# Reading side-chain replacements in a minibinder

The target is a DUF2019 domain-containing protein from Bacillaceae.

Target sequence: MQKDTSKLIDEFIKNAVVQGEATLEGNYKKGNNAANKLIKIIDNMKRDINLAEKMIDKLIESNEPNVKIWACSVALDIDYKFKEAEQILEHITNSPELGILSLSAEMVLENHKGEKTT

Starting minibinder: SEEEREAKEAAEAFAEALRRGASREELARLARRVLRKIRRLEELGDEEGVERVQEKLSKLGLRSFPFFYR

Co-folded model of the target and the binder:
Amino acid sequence: MQKDTSKLIDEFIKNAVVQGEATLEGNYKKGNNAANKLIKIIDNMKRDINLAEKMIDKLIESNEPNVKIWACSVALDIDYKFKEAEQILEHITNSPELGILSLSAEMVLENHKGEKTT
Amino acid sequence: SEEEREAKEAAEAFAEALRRGASREELARLARRVLRKIRRLEELGDEEGVERVQEKLSKLGLRSFPFFYR
Repeated sequence: MQKDTSKLIDEFIKNAVVQGEATLEGNYKKGNNAANKLIKIIDNMKRDINLAEKMIDKLIESNEPNVKIWACSVALDIDYKFKEAEQILEHITNSPELGILSLSAEMVLENHKGEKTT
Repeated sequence: SEEEREAKEAAEAFAEALRRGASREELARLARRVLRKIRRLEELGDEEGVERVQEKLSKLGLRSFPFFYR
């Protein structure tokens, strides 16, 4: 059933926003908790590629940089909208005003290139 | 194992640099070191070592960075 997709998108966004804010505050426990909830959603997406593609389509349009970073990381992992995900991450990488999030995007790209050297 | 110990030390260094407000360049260098050590453990087939390093990252709050999650 498709009725949970919108709910999962909302939860993804909520937790990505919370995680980003917690990291800036140095609240490791709160950030870690939000990340764990995100990871559970991502594990579900990796088991159900149709769900993942629907979610990624919406999530990459978010105005929240940290939402885009997490969504693009999944997109690269499952090879869906790969070029679009790279362009989004490159834009964030080149946005120094985003602070630690700029680094996060850079490292997602770099780590993925290391896996796909050929 | 030596590789596991080095990976945990790299993770601790990244967490400390993050708390200290280190430069983007220093944070990137340390993040690359963590990833390199994890990849080395994977190449050695040390799955328990990788798992223990991931647990260390979680305790440090570093699973908040998507590039450490696999």

All structures and binding effects described here are computed predictions, not laboratory measurements.

## 1. R32E

What does reversing a charge in binder helix 2 with R32E do?

Prediction: The modelled interaction gets weaker. R32 forms salt bridges with target E106 and E110, whereas glutamate keeps only the packing against target M107. This acidic patch probably needs a positive partner. The starting sequence remains the working design.

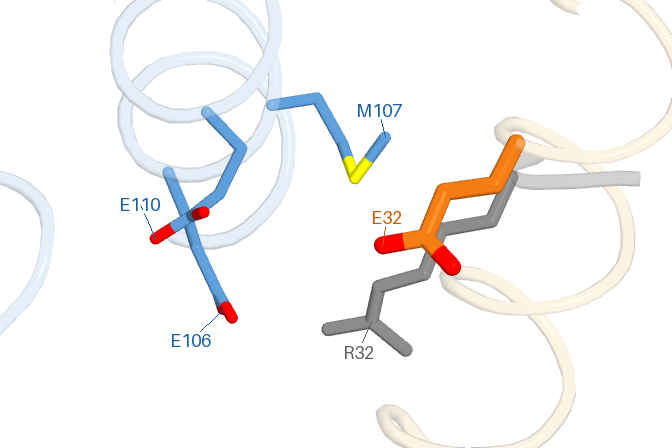
R32E beside target E106, M107 and E110, with the old side chain gray, the new one orange and target residues blue. Each close-up shows one of several predicted models, with close polar atoms joined by dashes; only those that persist from model to model count as bonds in the text.

## 2. R63N

How does R63N, in the binder's C-terminal loop, fare?

Prediction: It scores about level with the working design and is not kept. Arginine only grazes the target. Asparagine hydrogen-bonds to target N36 and, through its backbone, to N32, but these contacts bring no clear advantage.

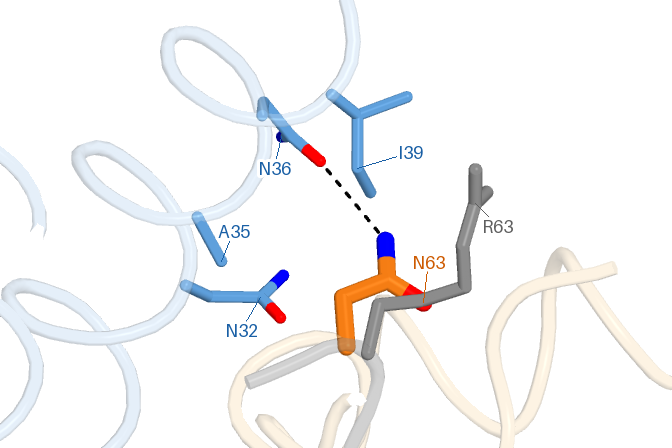
R63N with target N32, A35, N36 and I39.

## 3. S64Q

What follows when S64Q lengthens a polar side chain in that loop?

Prediction: The replacement is predicted to improve binding. Glutamine keeps the backbone hydrogen bond to target Q19, trades a bond to the G31 backbone for bonds to T23 and the Y28 backbone, and packs against all four. Its longer reach likely explains the gain. S64Q joins the working design.

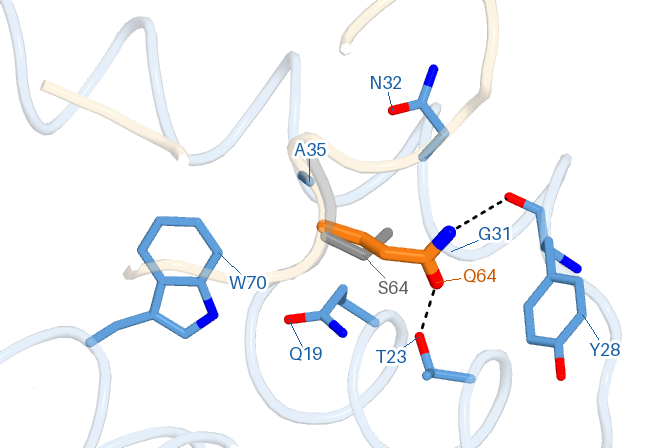
S64Q among target Q19, T23, Y28 and G31.

## 4. L35F

How does an aromatic ring, L35F, suit binder helix 2?

Prediction: The calculation disfavors it, so leucine stays. L35 rests against target N111, while phenylalanine meets M107 instead. The ring may fit this space less well, even though binder F67 gains a backbone hydrogen bond to target N111.

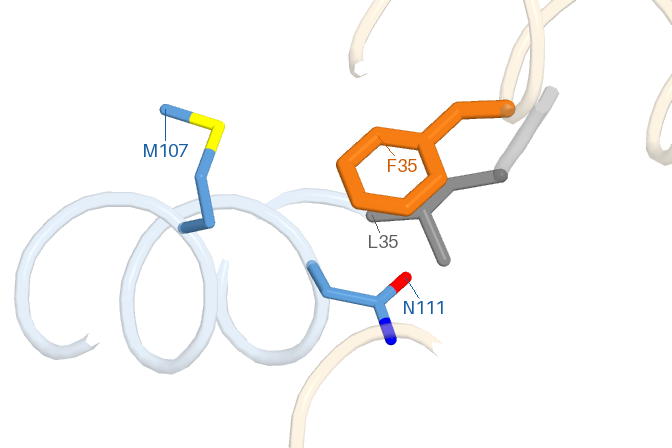
L35F near target M107 and N111.

## 5. L62F

What does the same exchange do in the binder's loop, as L62F?

Prediction: The variant scores far below the working design. Leucine only brushes target N32, and phenylalanine makes no lasting contact. Nearby binder Q64 loses its hydrogen bonds to target Q19 and Y28, suggesting that the added bulk distorts the loop.

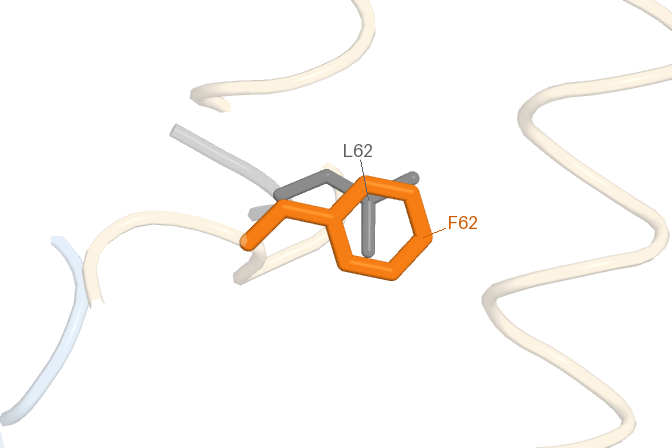
L62F, with no target residue close enough to draw.

## 6. R24E, A31D and L62A

What happens when R24E and A31D in binder helix 2 accompany L62A in the loop?

Prediction: A much weaker binder is expected, and the model cannot place it reliably. R24 had hydrogen-bonded to target S102 and paired with E106, while binder A31 lay against target M107. Acids plausibly suit neither site, but their effects cannot be separated from trimming binder L62.

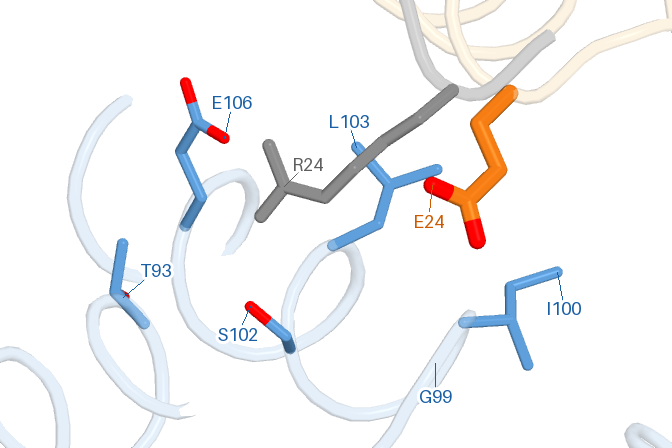
R24E with target S102, L103 and E106.

## 7. P66N

How does the binder's loop respond to P66N?

Prediction: The modelled interaction gets much weaker. Proline sits against target W70 and V108, and asparagine retains only W70. Binder Q64 and Y69 also lose hydrogen bonds to target Y28 and D43, respectively. Proline probably supplies both a nonpolar surface and a rigid backbone.

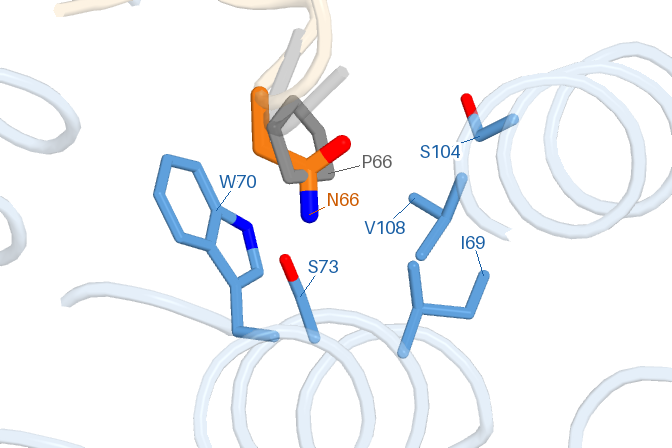
P66N near target W70, S104 and V108.

## 8. L35Y

What does L35Y, a ring bearing a hydroxyl, bring to binder helix 2?

Prediction: It is predicted to impair binding. Tyrosine touches target N111 just as leucine does, so the contacts do not explain the drop. With both rings disfavored, a smaller aliphatic side chain appears to suit this position.

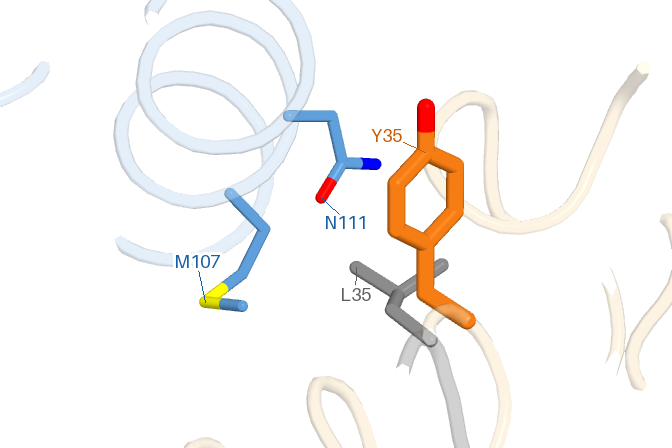
L35Y beside target M107 and N111.

## 9. L18Q

What comes of making binder helix 1 more polar with L18Q?

Prediction: The variant scores below the working design. Leucine packs against target Y28 and bonds to it through the backbone, whereas glutamine merely skims T23 and I100. Binder Q64 also loses its hold on target Y28, so leucine may help organize this corner.

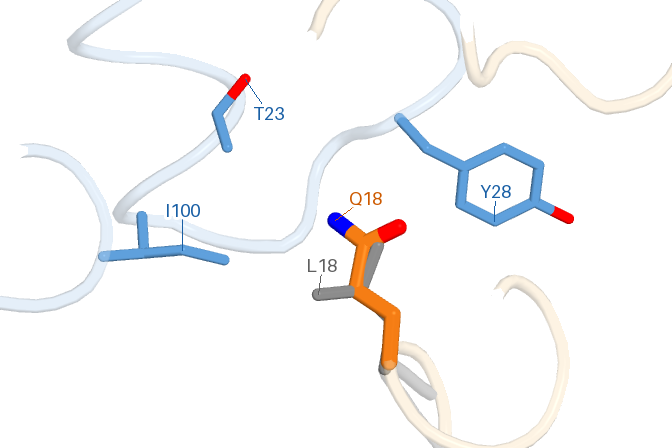
L18Q with target T23, Y28 and I100.

## 10. G61F, Q64L and P66S

How do the binder loop replacements G61F, Q64L and P66S fare together?

Prediction: The calculation strongly disfavors them. F61 adds packing against target Y28, K29 and N32. However, binder L64 lacks glutamine's hydrogen bonds to target T23 and Y28, and binder S66 misses target V108. These losses may outweigh the new packing, though no single replacement can be blamed.

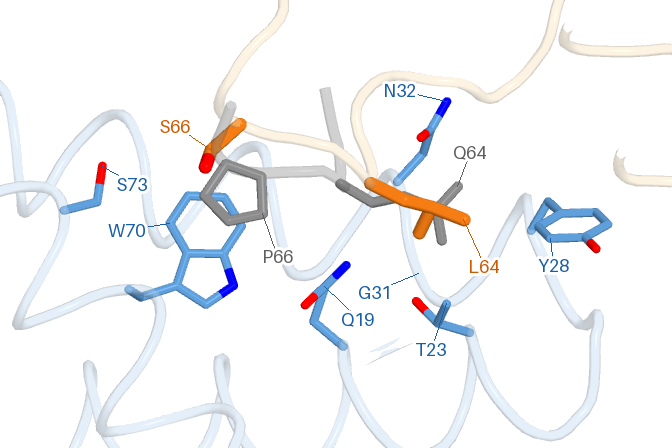
Q64L and P66S with target Q19, T23, Y28 and W70.

## 11. E42K, E43R and R63N

What results from E42K and E43R in binder helix 2, combined with R63N in the loop?

Prediction: The modelled interaction gets stronger, and all three enter the working design. Neither glutamate had a lasting target contact. K42 now forms a salt bridge with target E115, binder R43 finds no steady partner, and binder N63 hydrogen-bonds to target N32 and N36. R63N alone was neutral earlier, so the charge reversals may contribute, but neither is tested separately.

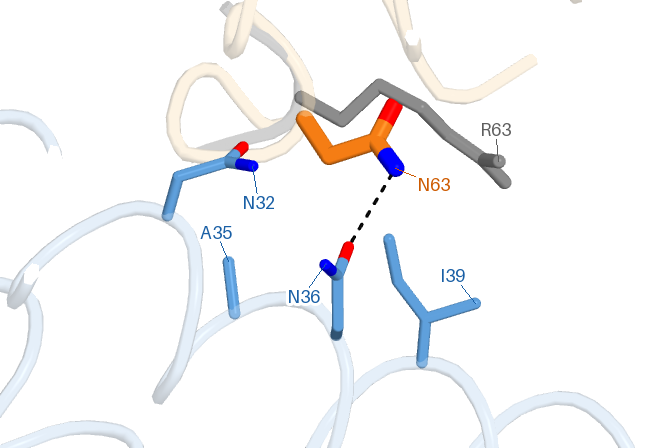
R63N beside target N32, A35, N36 and I39.

## 12. R39Y, N63D and F67I

What if R39Y in binder helix 2 comes with N63D and F67I in the loop?

Prediction: The variant scores far below the working design, with no dependable docking. R39 had hydrogen-bonded to target N111, binder N63 to target N32 and N36, and binder F67 had covered target S104, M107 and V108. Disturbing any of these sites could be responsible.

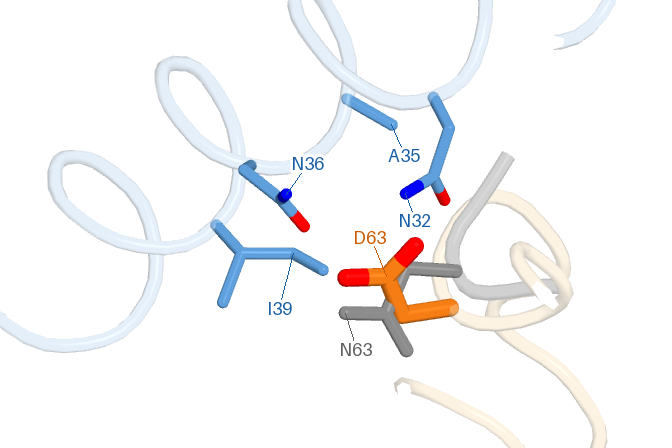
N63D, overlaid on the earlier design's pose, with target N32, A35, N36 and I39.

## 13. F65D

What is the effect of F65D, which exchanges a ring in the binder's loop for an acid?

Prediction: It is predicted to impair binding severely. Phenylalanine lies against target T23 and I100, while aspartate hardly reaches the target. Binder N63 also loses contacts with target N32 and I39. A short, charged group probably cannot cover this largely nonpolar patch.

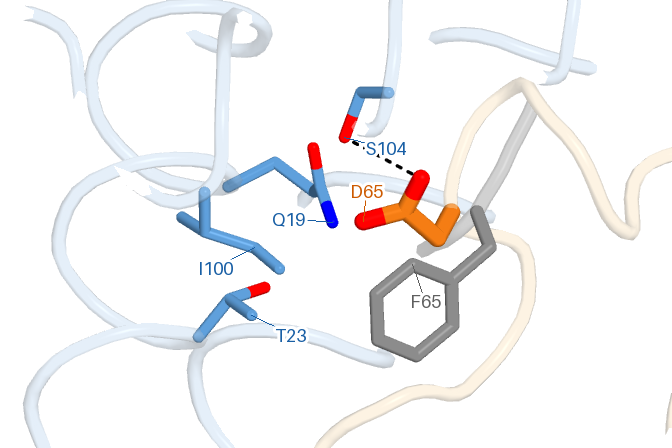
F65D near target Q19, T23, I100 and S104.

## 14. R24V, L35D and Q64W

How do R24V and L35D in binder helix 2 combine with Q64W in the loop?

Prediction: This is expected to be a far weaker binder, and its placement is uncertain. Valine cannot reproduce arginine's salt bridge to target E106, aspartate puts charge where leucine met N111, and tryptophan lacks the amide that bonded to T23 and Y28. Their individual costs are unresolved.

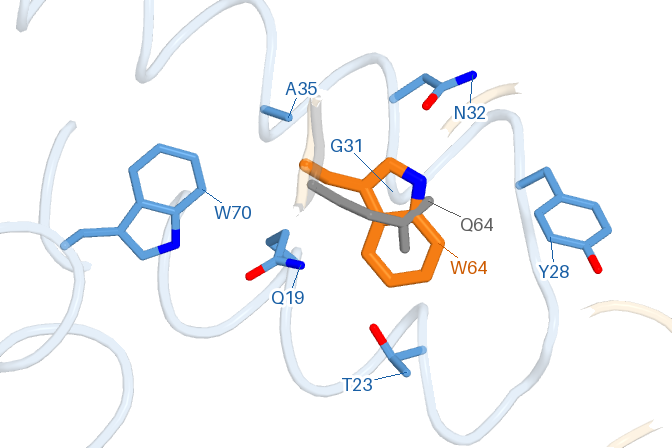
Q64W among target Q19, T23, Y28 and W70.

## 15. A28I, F65I and Y69L

What do three aliphatic replacements do: A28I in binder helix 2, with F65I and Y69L in the loop?

Prediction: The calculation heavily disfavors the set and settles on no reliable arrangement. A28 had only grazed target L103 and M107. Binder F65 had covered target T23 and I100, while binder Y69 had packed against target I39 and I42 and hydrogen-bonded to D43. Lost rings, new crowding or both may be the cause.

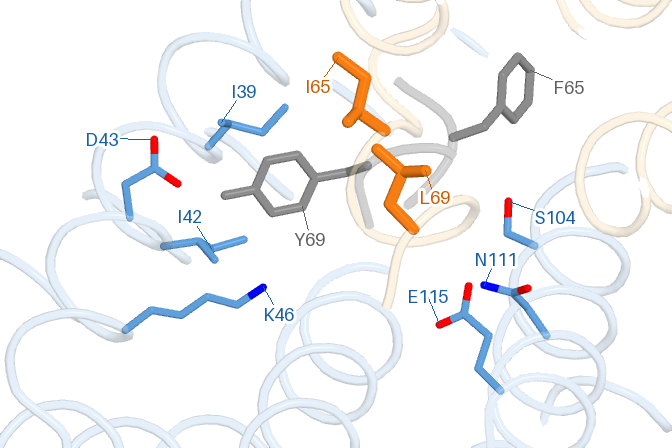
Y69L and F65I, overlaid on the earlier design's pose, with target I39, I42, D43 and S104.

## 16. L27W

How does enlarging a side chain in binder helix 2 with L27W turn out?

Prediction: The modelled interaction becomes far weaker. Tryptophan packs against target I100 and L103, which leucine only lightly touches. Yet binder R39, Q64 and P66 lose packing with target E115, G31 and S104, respectively. The large ring may wedge the partners apart.

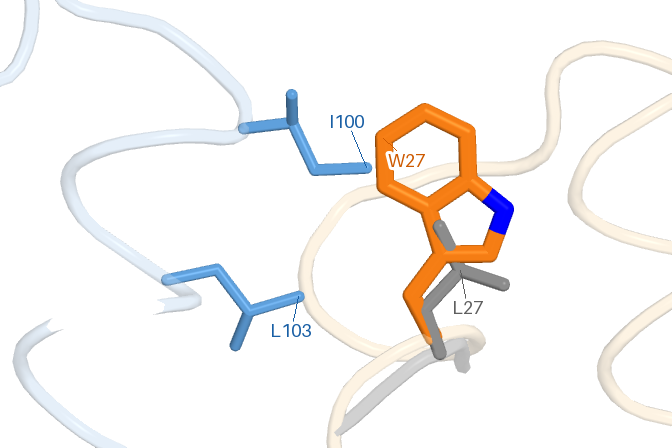
L27W beside target I100 and L103.

## 17. L57I

What does the isomer swap L57I do in binder helix 3?

Prediction: The variant scores above the working design and replaces it. Neither side chain holds a steady target contact, so the contacts offer no explanation. An effect on the binder's internal packing is possible.

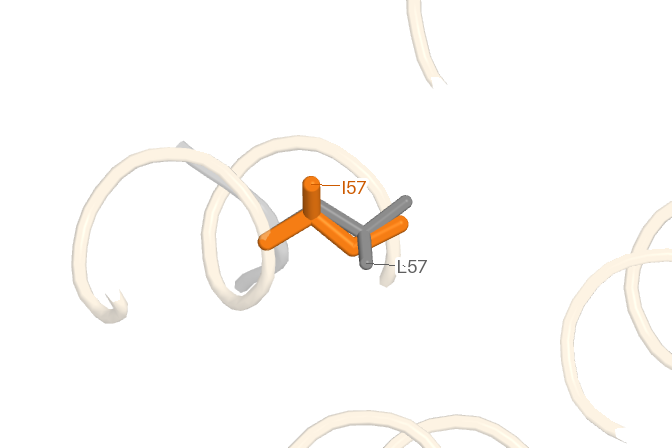
L57I, with no target residue near enough to show.

## 18. Q64R

What happens when Q64R places a positive charge in the binder's loop?

Prediction: Binding is predicted to be greatly impaired, so glutamine stays. Arginine keeps the backbone bond to target Q19 but loses the hydrogen bonds to T23 and Y28 and the packing against G31 and N32. The site seems to need glutamine's particular shape and amide, beyond length alone.

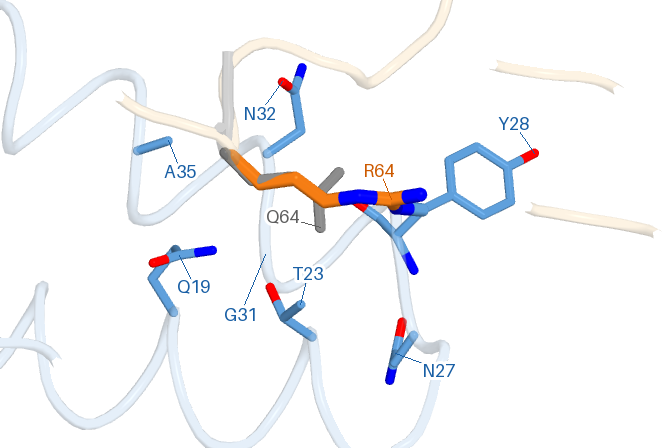
Q64R among target Q19, T23, Y28, G31 and N32.

## What this target wants from a binder

The best design carries E42K, E43R, L57I, R63N and S64Q. It is expected to be a much stronger binder than the starting design, and its interface is modelled with confidence.

Final sequence: SEEEREAKEAAEAFAEALRRGASREELARLARRVLRKIRRLKRLGDEEGVERVQEKISKLGLNQFPFFYR

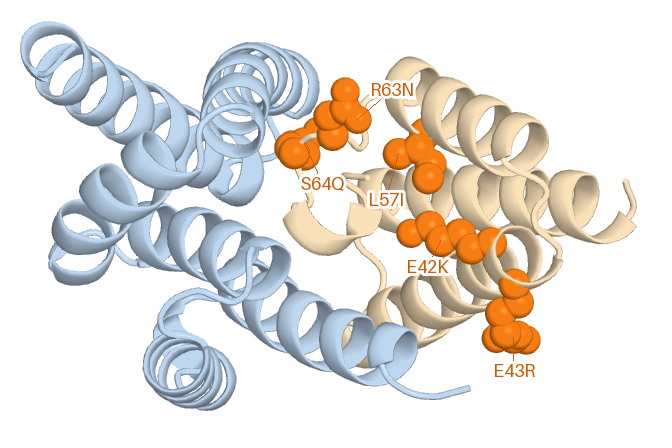
The final complex, with the target pale blue, the binder pale orange and side chains that differ from the start as orange spheres.

In the binder's loop, the predictions favor glutamine at 64 for hydrogen bonds to target T23 and Y28, followed by nonpolar F65 and P66 against target I100, W70 and V108. Binder N63, F67 and Y69 extend this surface, although their separate benefits are not established.

Along helix 2, the predictions favor positive side chains facing acids: binder R24 with target E106, R32 with E106 and E110, and K42 with E115. Of these, only R32 is tested alone. Leucine is preferred at binder positions 18, 27 and 35, against target Y28, L103 and N111, and isoleucine at 57 despite its lack of steady contact.

The calculations argue against acids at binder positions 32 and 65, polar replacements at 18 and 66, arginine at 64, and aromatic bulk at 27, 35 and 62. Added local contact can accompany a weaker predicted interaction when contacts elsewhere are lost.